Designing a minibinder for a LysR family transcriptional regulator

How does a small protein grip a surface where greasy side chains lie among charged ones? This site, on a LysR family transcriptional regulator from Pseudomonadota, mixes tryptophan, valine and leucine with arginine, lysine and aspartate. Covering nonpolar groups is generally rewarding, but taking water from polar ones is costly unless they find new partners.

Target sequence: MIDFKALETLVWVATLRSFHRAAVKLNTTQPAVSQRIAQLETEIGARLLEREKRNVIPTEAGRHVLDYADRLLRLRAEMLH

Starting binder, 69 residues: EEFTPYDFAKDEEVYELFEQLVEKIGSAKALEILEATEAEISGDDLSDEELAEVIAKRFKATLAELEEE

Here is the predicted structure of the unmutated complex.
Amino acid sequence: MIDFKALETLVWVATLRSFHRAAVKLNTTQPAVSQRIAQLETEIGARLLEREKRNVIPTEAGRHVLDYADRLLRLRAEMLH
Amino acid sequence: EEFTPYDFAKDEEVYELFEQLVEKIGSAKALEILEATEAEISGDDLSDEELAEVIAKRFKATLAELEEE
Repeated sequence: MIDFKALETLVWVATLRSFHRAAVKLNTTQPAVSQRIAQLETEIGARLLEREKRNVIPTEAGRHVLDYADRLLRLRAEMLH
Repeated sequence: EEFTPYDFAKDEEVYELFEQLVEKIGSAKALEILEATEAEISGDDLSDEELAEVIAKRFKATLAELEEE
């Protein structure tokens, strides 16, 4: 099941280019961030991030999901004001 | 030369501008702008400070364009 917490996690990992910084931003642990990303990748059926070399960057699928995640999270924020 | 993602830890102004950009247009588009800017300057002989200034100017220009609408 894809939920807003998983989408938010993807947004911050991709934006901050770091699992660690995303964990700090989300006030959680790096293993939890990793698990949320892995579960999201399973539900989407594709890798969403690449961790080759020393960097974290979105894959093509990741960029696609990020577009939708941005929209969904923005609408949620508008609803909650 | 290898593509190397910009390290926000070096530059508080760039980080703040990027966060503003993410809030206005979302992470996907903000990342596209950052990556496009990084690609434009990847072959240049710029100091870390010059790189940060180029990126900050780009983000400021983008934010200004968003205010026009």

All structures and binding effects described here are computed predictions, not laboratory measurements. Mutations are always in the binder, and each variant is built from and compared with the template, the best design so far.

1. Q: Val22 and Ile25, in the binder's first helix, graze target Thr15 and Arg74, respectively. Is the Val22→Ser/Ile25→Tyr variant predicted to be a poorer binder than the template?

A: Yes, a poorer one, so the template stays. No reliable bound arrangement emerges, leaving no contacts to explain the loss.

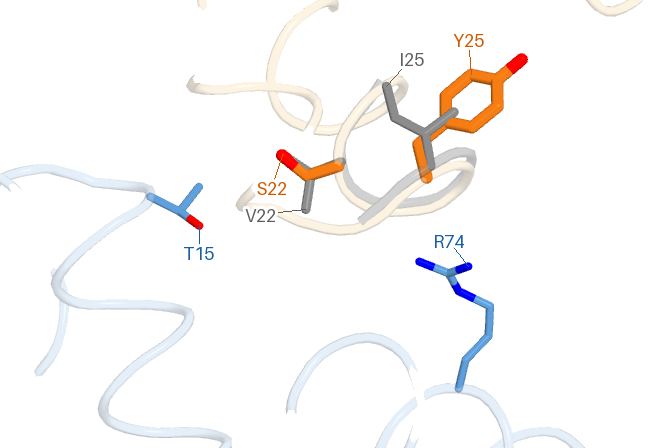
Val22→Ser/Ile25→Tyr overlaid near target Thr15 and Arg74, with old side chains gray, new ones orange and target residues blue. Throughout, dashed lines are the polar contacts of just the one model drawn; the discussion ignores those that don't recur across predictions.

2. Q: Binder Phe18 rests on target Thr15. In the second helix, Ser27 and Ala28 hydrogen-bond to target Asp70, Ala28 also meets target Leu66 and Asp67, and Lys29 has no steady partner. Is the predicted effect of Phe18→Gln/Ser27→Ala/Ala28→Thr/Lys29→Arg on affinity positive, negative or null?

A: Strongly positive, and this becomes the template. Gln18 hydrogen-bonds to the backbone of target Thr15 and lies against target Leu16. Ala27 keeps the backbone bond to target Asp70 and reaches target Val11, while Thr28 makes only glancing contact and Arg29 nothing lasting. The new hydrogen bond and nonpolar packing may both help, but no mutation is isolated.

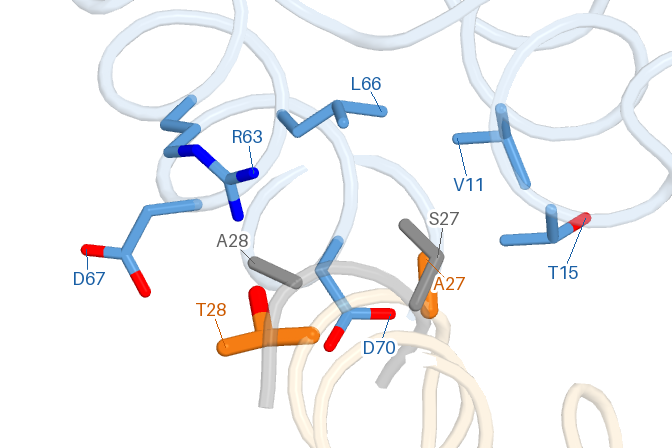
Ser27→Ala/Ala28→Thr beside target Val11, Leu66, Asp67 and Asp70.

3. Q: Ala9, in the binder's opening loop, has no lasting target contact. Is Ala9→Gly predicted to be favourable or unfavourable for binding?

A: Neither; it looks neutral, and the template stands. Glycine finds no partner either, so the lost methyl group probably contributes little here.

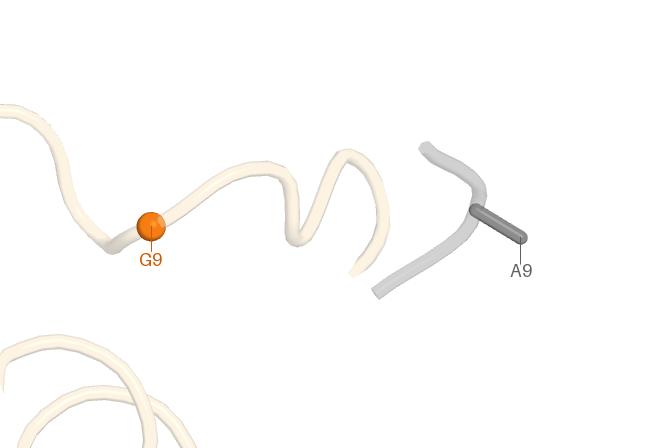
Ala9→Gly in overlay, with no target residue close enough to draw.

4. Q: Binder Glu12, Glu19 and Glu35 form salt bridges with target Arg21, Lys25 and Arg63, respectively, while Leu51 has no steady partner. Is Glu12→Ser/Glu19→Tyr/Glu35→Ser/Leu51→Asp a predicted upgrade for binding?

A: No, it's a downgrade, and it is dropped. Tyr19 preserves packing against target Trp12 and Lys25, and Ser35 hydrogen-bonds to target Arg17. However, those salt bridges vanish, as does binder Glu23's bridge to target Lys25. Poorer charge pairing is the likely cost.

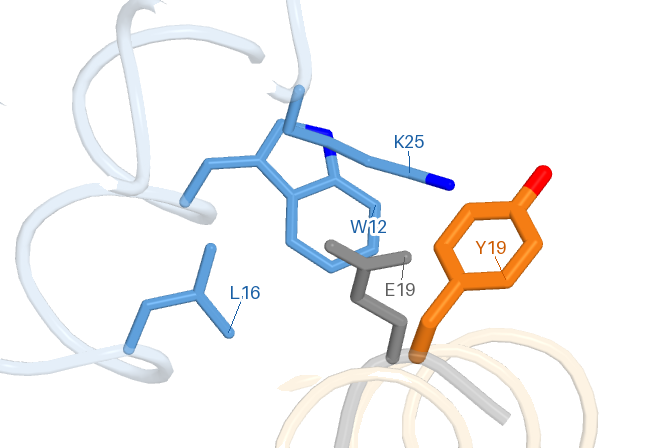
Glu19→Tyr beside target Trp12, Leu16 and Lys25.

5. Q: Binder Ile25 and Gly26 brush target Arg74, Gly26 also skims target Asp70, and Ala36 and Leu51 lack steady contacts. If you tried Ile25→Pro/Gly26→Tyr/Ala36→Ser/Leu51→Val, what would you anticipate for binding?

A: A large decline is predicted, and the template stays. The binder cannot be placed reliably. Proline in a helix, or losing the flexible glycine between helices, could distort the fold.

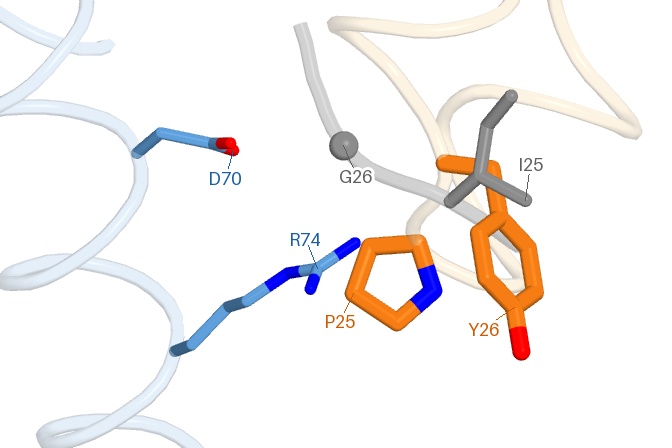
Ile25→Pro/Gly26→Tyr overlaid near target Asp70 and Arg74.

6. Q: Tyr15, in the binder's first helix, leans on target Leu16 and Arg21, while Glu68, in the third, has no steady partner. How is Tyr15→Gln/Glu68→Ala predicted to change binding?

A: It boosts binding in the prediction, and both mutations are kept. Gln15 retains the packing and adds a hydrogen bond to target Arg21, whereas Ala68 stays unengaged. An amide plausibly suits this partly polar patch, though this variant cannot separate the mutations.

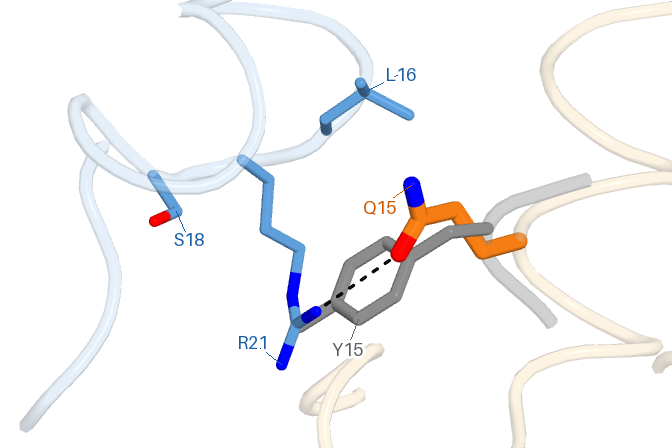
Tyr15→Gln beside target Leu16, Ser18 and Arg21.

7. Q: Glu38, in the binder's second helix, forms a salt bridge with target Arg17. Is the Glu38→Tyr variant predicted to be a poorer binder?

A: No, a roughly equivalent one, and Glu38 stays. Tyrosine only grazes the arginine, but binder Ala9 and Glu12 gain polar contacts with target Arg21. The bridge may be dispensable, or these gains may offset its loss.

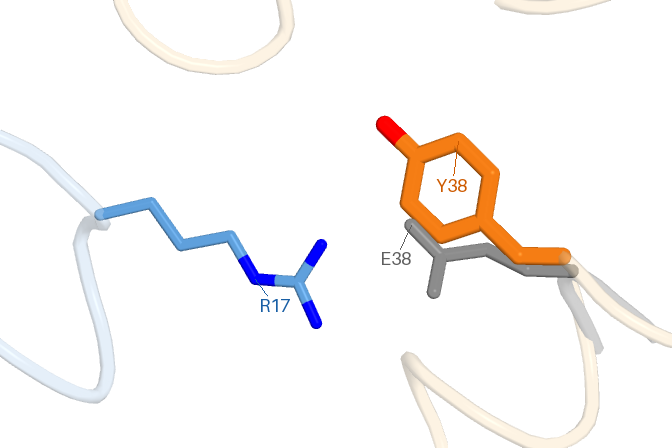
Glu38→Tyr beside target Arg17.

8. Q: Binder Val22 now nestles against target Trp12 and Thr15. Is the computed effect of Val22→Ala on affinity positive, negative or null?

A: Negative, so valine stays. Alanine reaches the same residues, but its lone methyl group probably fills the space less well than branched valine.

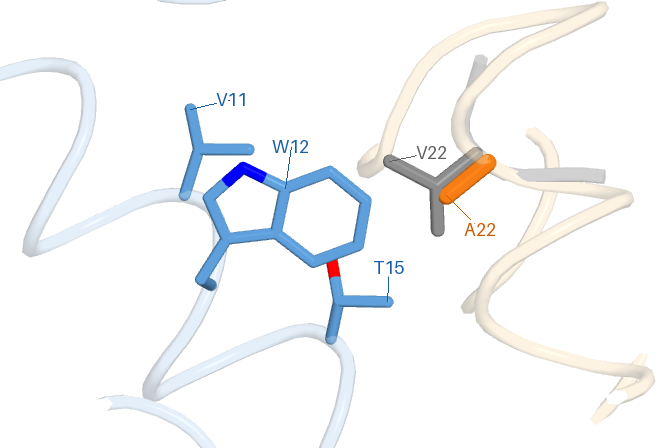
Val22→Ala beside target Val11, Trp12 and Thr15.

9. Q: Binder Phe8 lies against target Leu16, Arg17 and Arg21, and Ala9 brushes that last arginine. Binder Glu23 and Glu35 pair with target Lys25 and Arg63, respectively. Is Phe8→Tyr/Ala9→Arg/Glu23→Met/Glu35→Lys expected to be favourable or unfavourable for binding?

A: Very unfavourable, and it is discarded. Tyr8 disengages and both salt bridges disappear. Arg9 hydrogen-bonds to target Asn55 and the backbone of target Arg54, but brings like charges together. Lost packing and added positive charge on a basic surface probably share the blame.

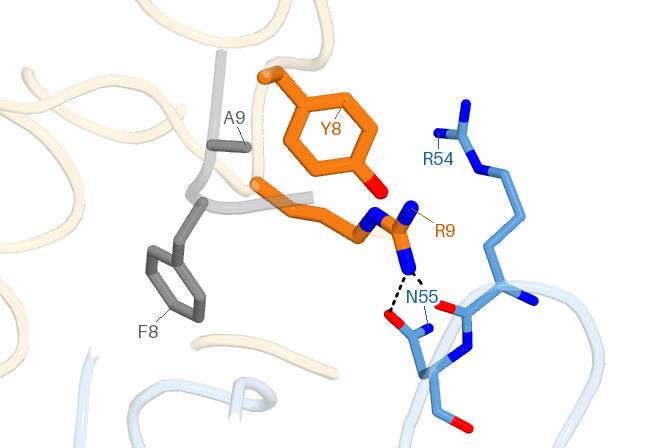
Phe8→Tyr/Ala9→Arg overlaid near target Arg54 and Asn55.

10. Q: Binder Glu19 rests on target Trp12 and pairs with target Lys25, while Glu38 pairs with target Arg17. Is Glu19→Arg/Glu38→Leu a predicted upgrade for binding?

A: No, it's a steep downgrade, and it is not kept. No dependable complex emerges. Since position 38 tolerated tyrosine, suspicion falls on Arg19 repelling target Lys25, although Leu38 is untested alone.

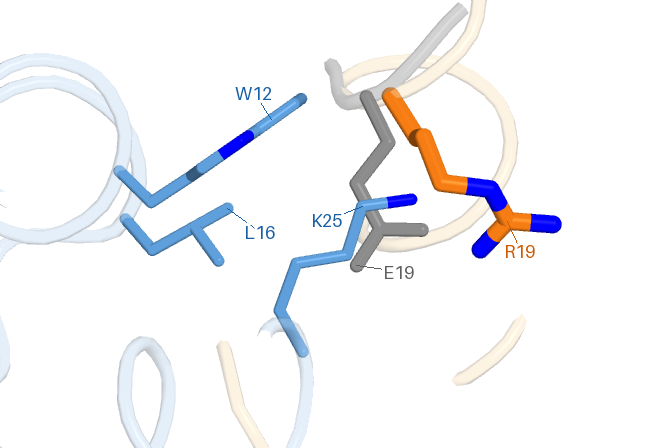
Glu19→Arg overlaid near target Trp12, Leu16 and Lys25.

11. Q: Binder Glu2 has no steady partner, Gly26 skims target Asp70, Leu31 meets target Thr15, and Glu38 bridges to target Arg17. What would you anticipate for binding from Glu2→Arg/Gly26→Arg/Leu31→Met/Glu38→Tyr?

A: A large predicted decline, leaving the template unchanged. The placement is too uncertain to read contacts. Extra positive charge or a strained turn without glycine might be responsible.

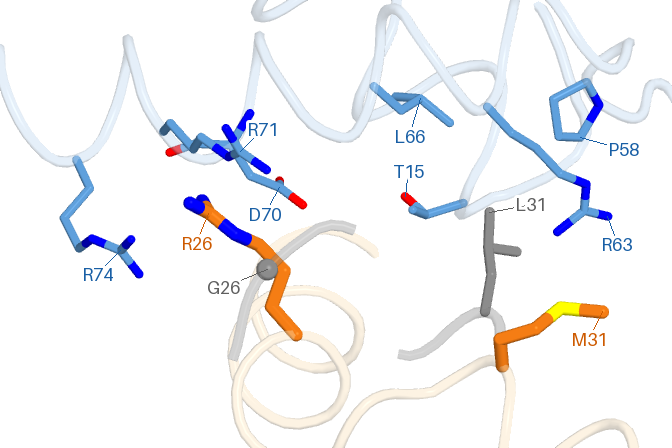
Gly26→Arg/Leu31→Met overlaid near target Thr15, Arg63, Asp70 and Arg74.

12. Q: Glu69, the binder's last residue, makes no lasting target contact. Briefly, how does Glu69→Gln change binding?

A: It boosts predicted binding and joins the template. Gln69 is equally unengaged, so contacts do not explain the gain.

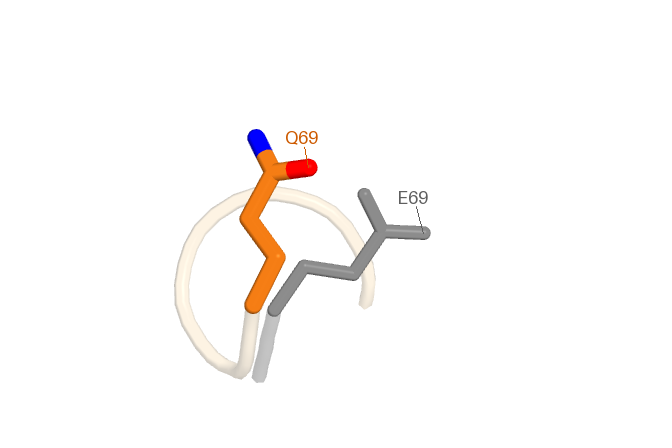
Glu69→Gln, with no target residue close enough to draw.

13. Q: In the binder's loops, Thr4 grazes target Lys53 and Ser42 has no steady partner. Is the Thr4→Pro/Ser42→Ala variant predicted to be a poorer binder?

A: No, a better one, and it becomes the template. Neither new residue holds the target, but the opening loop shifts. Binder Pro5 trades its earlier partners for target Lys53, Asp7 meets target Arg54, and Phe8 gains a backbone hydrogen bond to target Asn55. Proline may stiffen the loop usefully, though Ala42 could also contribute.

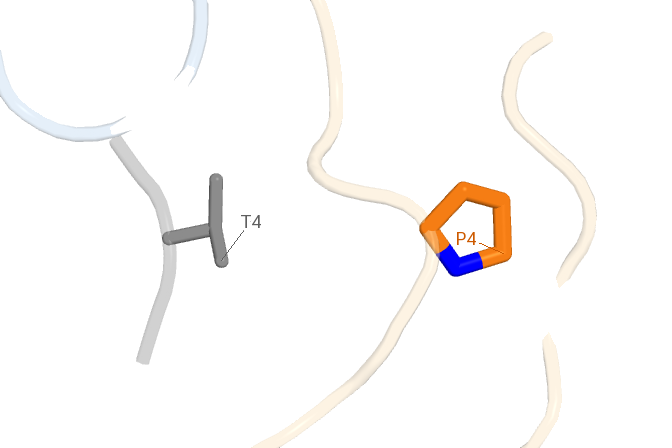
Thr4→Pro in overlay, with no target residue close enough to draw.

14. Q: Binder Gln15 touches target Leu16 and Arg21 and hydrogen-bonds to that leucine's backbone. Is the modelled effect of Gln15→Tyr on affinity positive, negative or null?

A: Negative, so glutamine stays. Tyrosine keeps the packing but loses the hydrogen bond, and the opening loop rearranges. This lone reversal supports the inference from variant 6 that the amide matters.

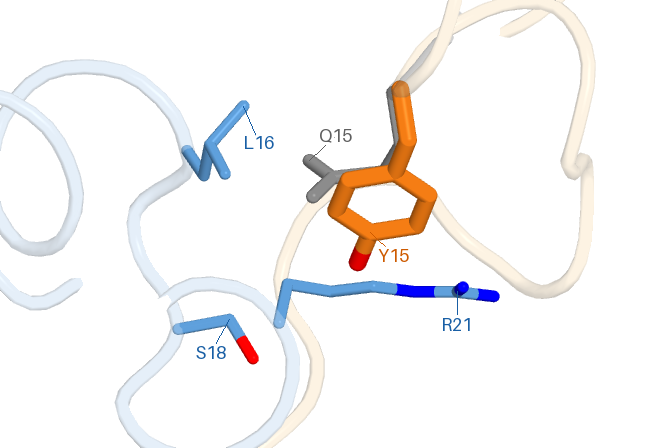
Gln15→Tyr beside target Leu16, Ser18 and Arg21.

15. Q: Binder Val22 still sits against target Trp12 and Thr15. On the present template, is Val22→Ala predicted to be favourable or unfavourable for binding?

A: Strongly unfavourable, and valine is retained. Alanine keeps target Trp12 but loses target Thr15, and binder Glu12's bridge to target Arg21 breaks. Together with variant 8, this suggests that valine's bulk helps seat the first helix.

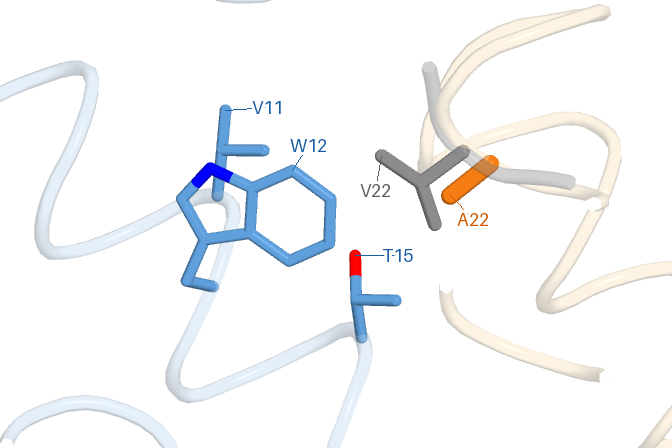
Val22→Ala beside target Val11, Trp12 and Thr15.

16. Q: Binder Glu1 has no steady partner, while Ala9's backbone hydrogen-bonds to target Arg21. Is Glu1→Trp/Ala9→Tyr a predicted upgrade for binding?

A: No, it's a downgrade, and it is set aside. Trp1 reaches a largely nonpolar patch including target Phe19, Ile37, Leu49 and Val56. However, Tyr9 disengages, and the loop loses the contacts gained in variant 13. The new packing apparently cannot repay that disruption.

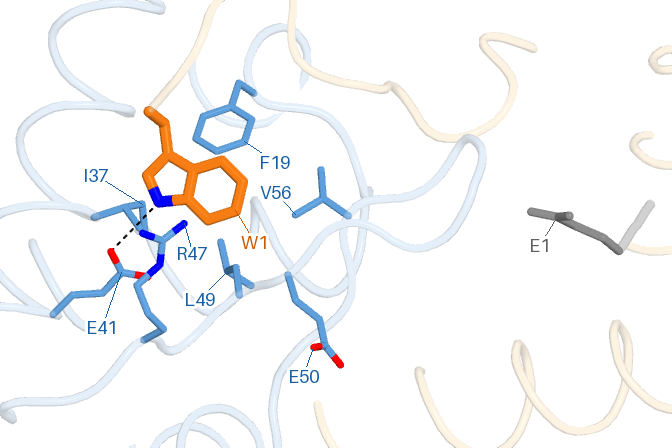
Glu1→Trp overlaid near target Phe19, Ile37, Leu49 and Val56.

17. Q: Binder Glu1 remains without a lasting contact. If you tried Glu1→Ser, what would you anticipate for binding?

A: An improvement is predicted, and serine is kept. It finds no steady partner either, so the contacts offer no explanation.

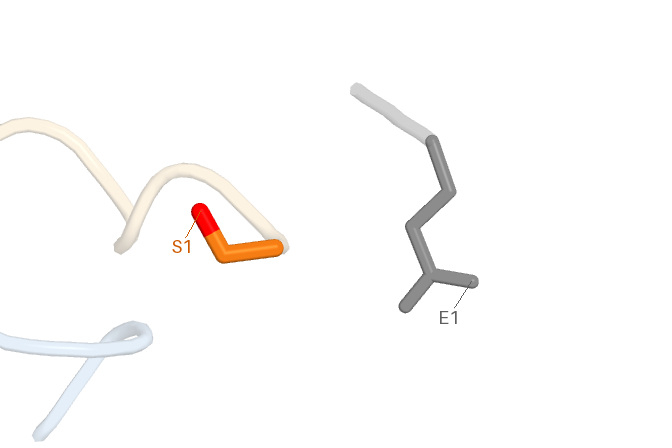
Glu1→Ser in overlay, with no target residue close enough to draw.

Variant 17 is the best design overall, predicted to bind far better than the start, and its interface is modelled with confidence.

Final sequence: SEFPPYDFAKDEEVQELQEQLVEKIGATRALEILEATEAEIAGDDLSDEELAEVIAKRFKATLAELEAQ

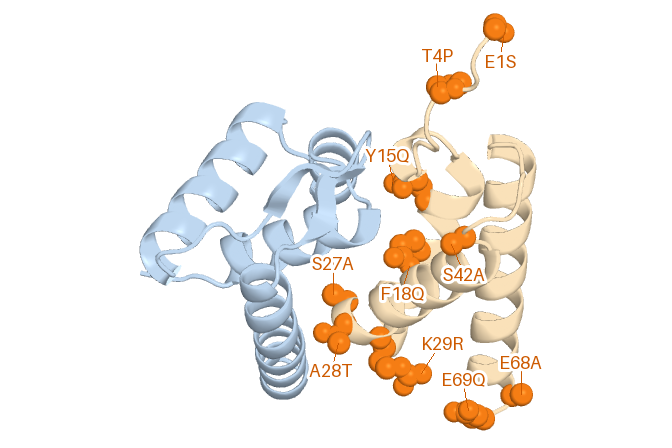
The final complex, with the target pale blue, the binder pale orange and side chains that differ from the start as orange spheres.

What does this target want from a binder? The predictions favour a compact nonpolar centre, with Val22 against target Trp12 and Thr15, supported by Ala27 and Leu31. Beside it, they favour glutamines that hydrogen-bond to the target's backbone at binder positions 15 and 18, although only position 15 is tested alone. The backbone of binder residues 27 and 28 engages target Asp70, while aromatic Phe8 holds the opening loop against target Leu16 and Arg17.

Around this centre, the predictions favour acids: binder Glu12 facing target Arg21, Glu19 and Glu23 facing target Lys25, and Glu35 facing target Arg63. Binder Glu38 appears more negotiable. They argue against shrinking Val22 or restoring tyrosine at position 15. Less directly, since those mutations come in groups, they also warn against removing or reversing interface charges, replacing Gly26, and putting bulky side chains at position 9.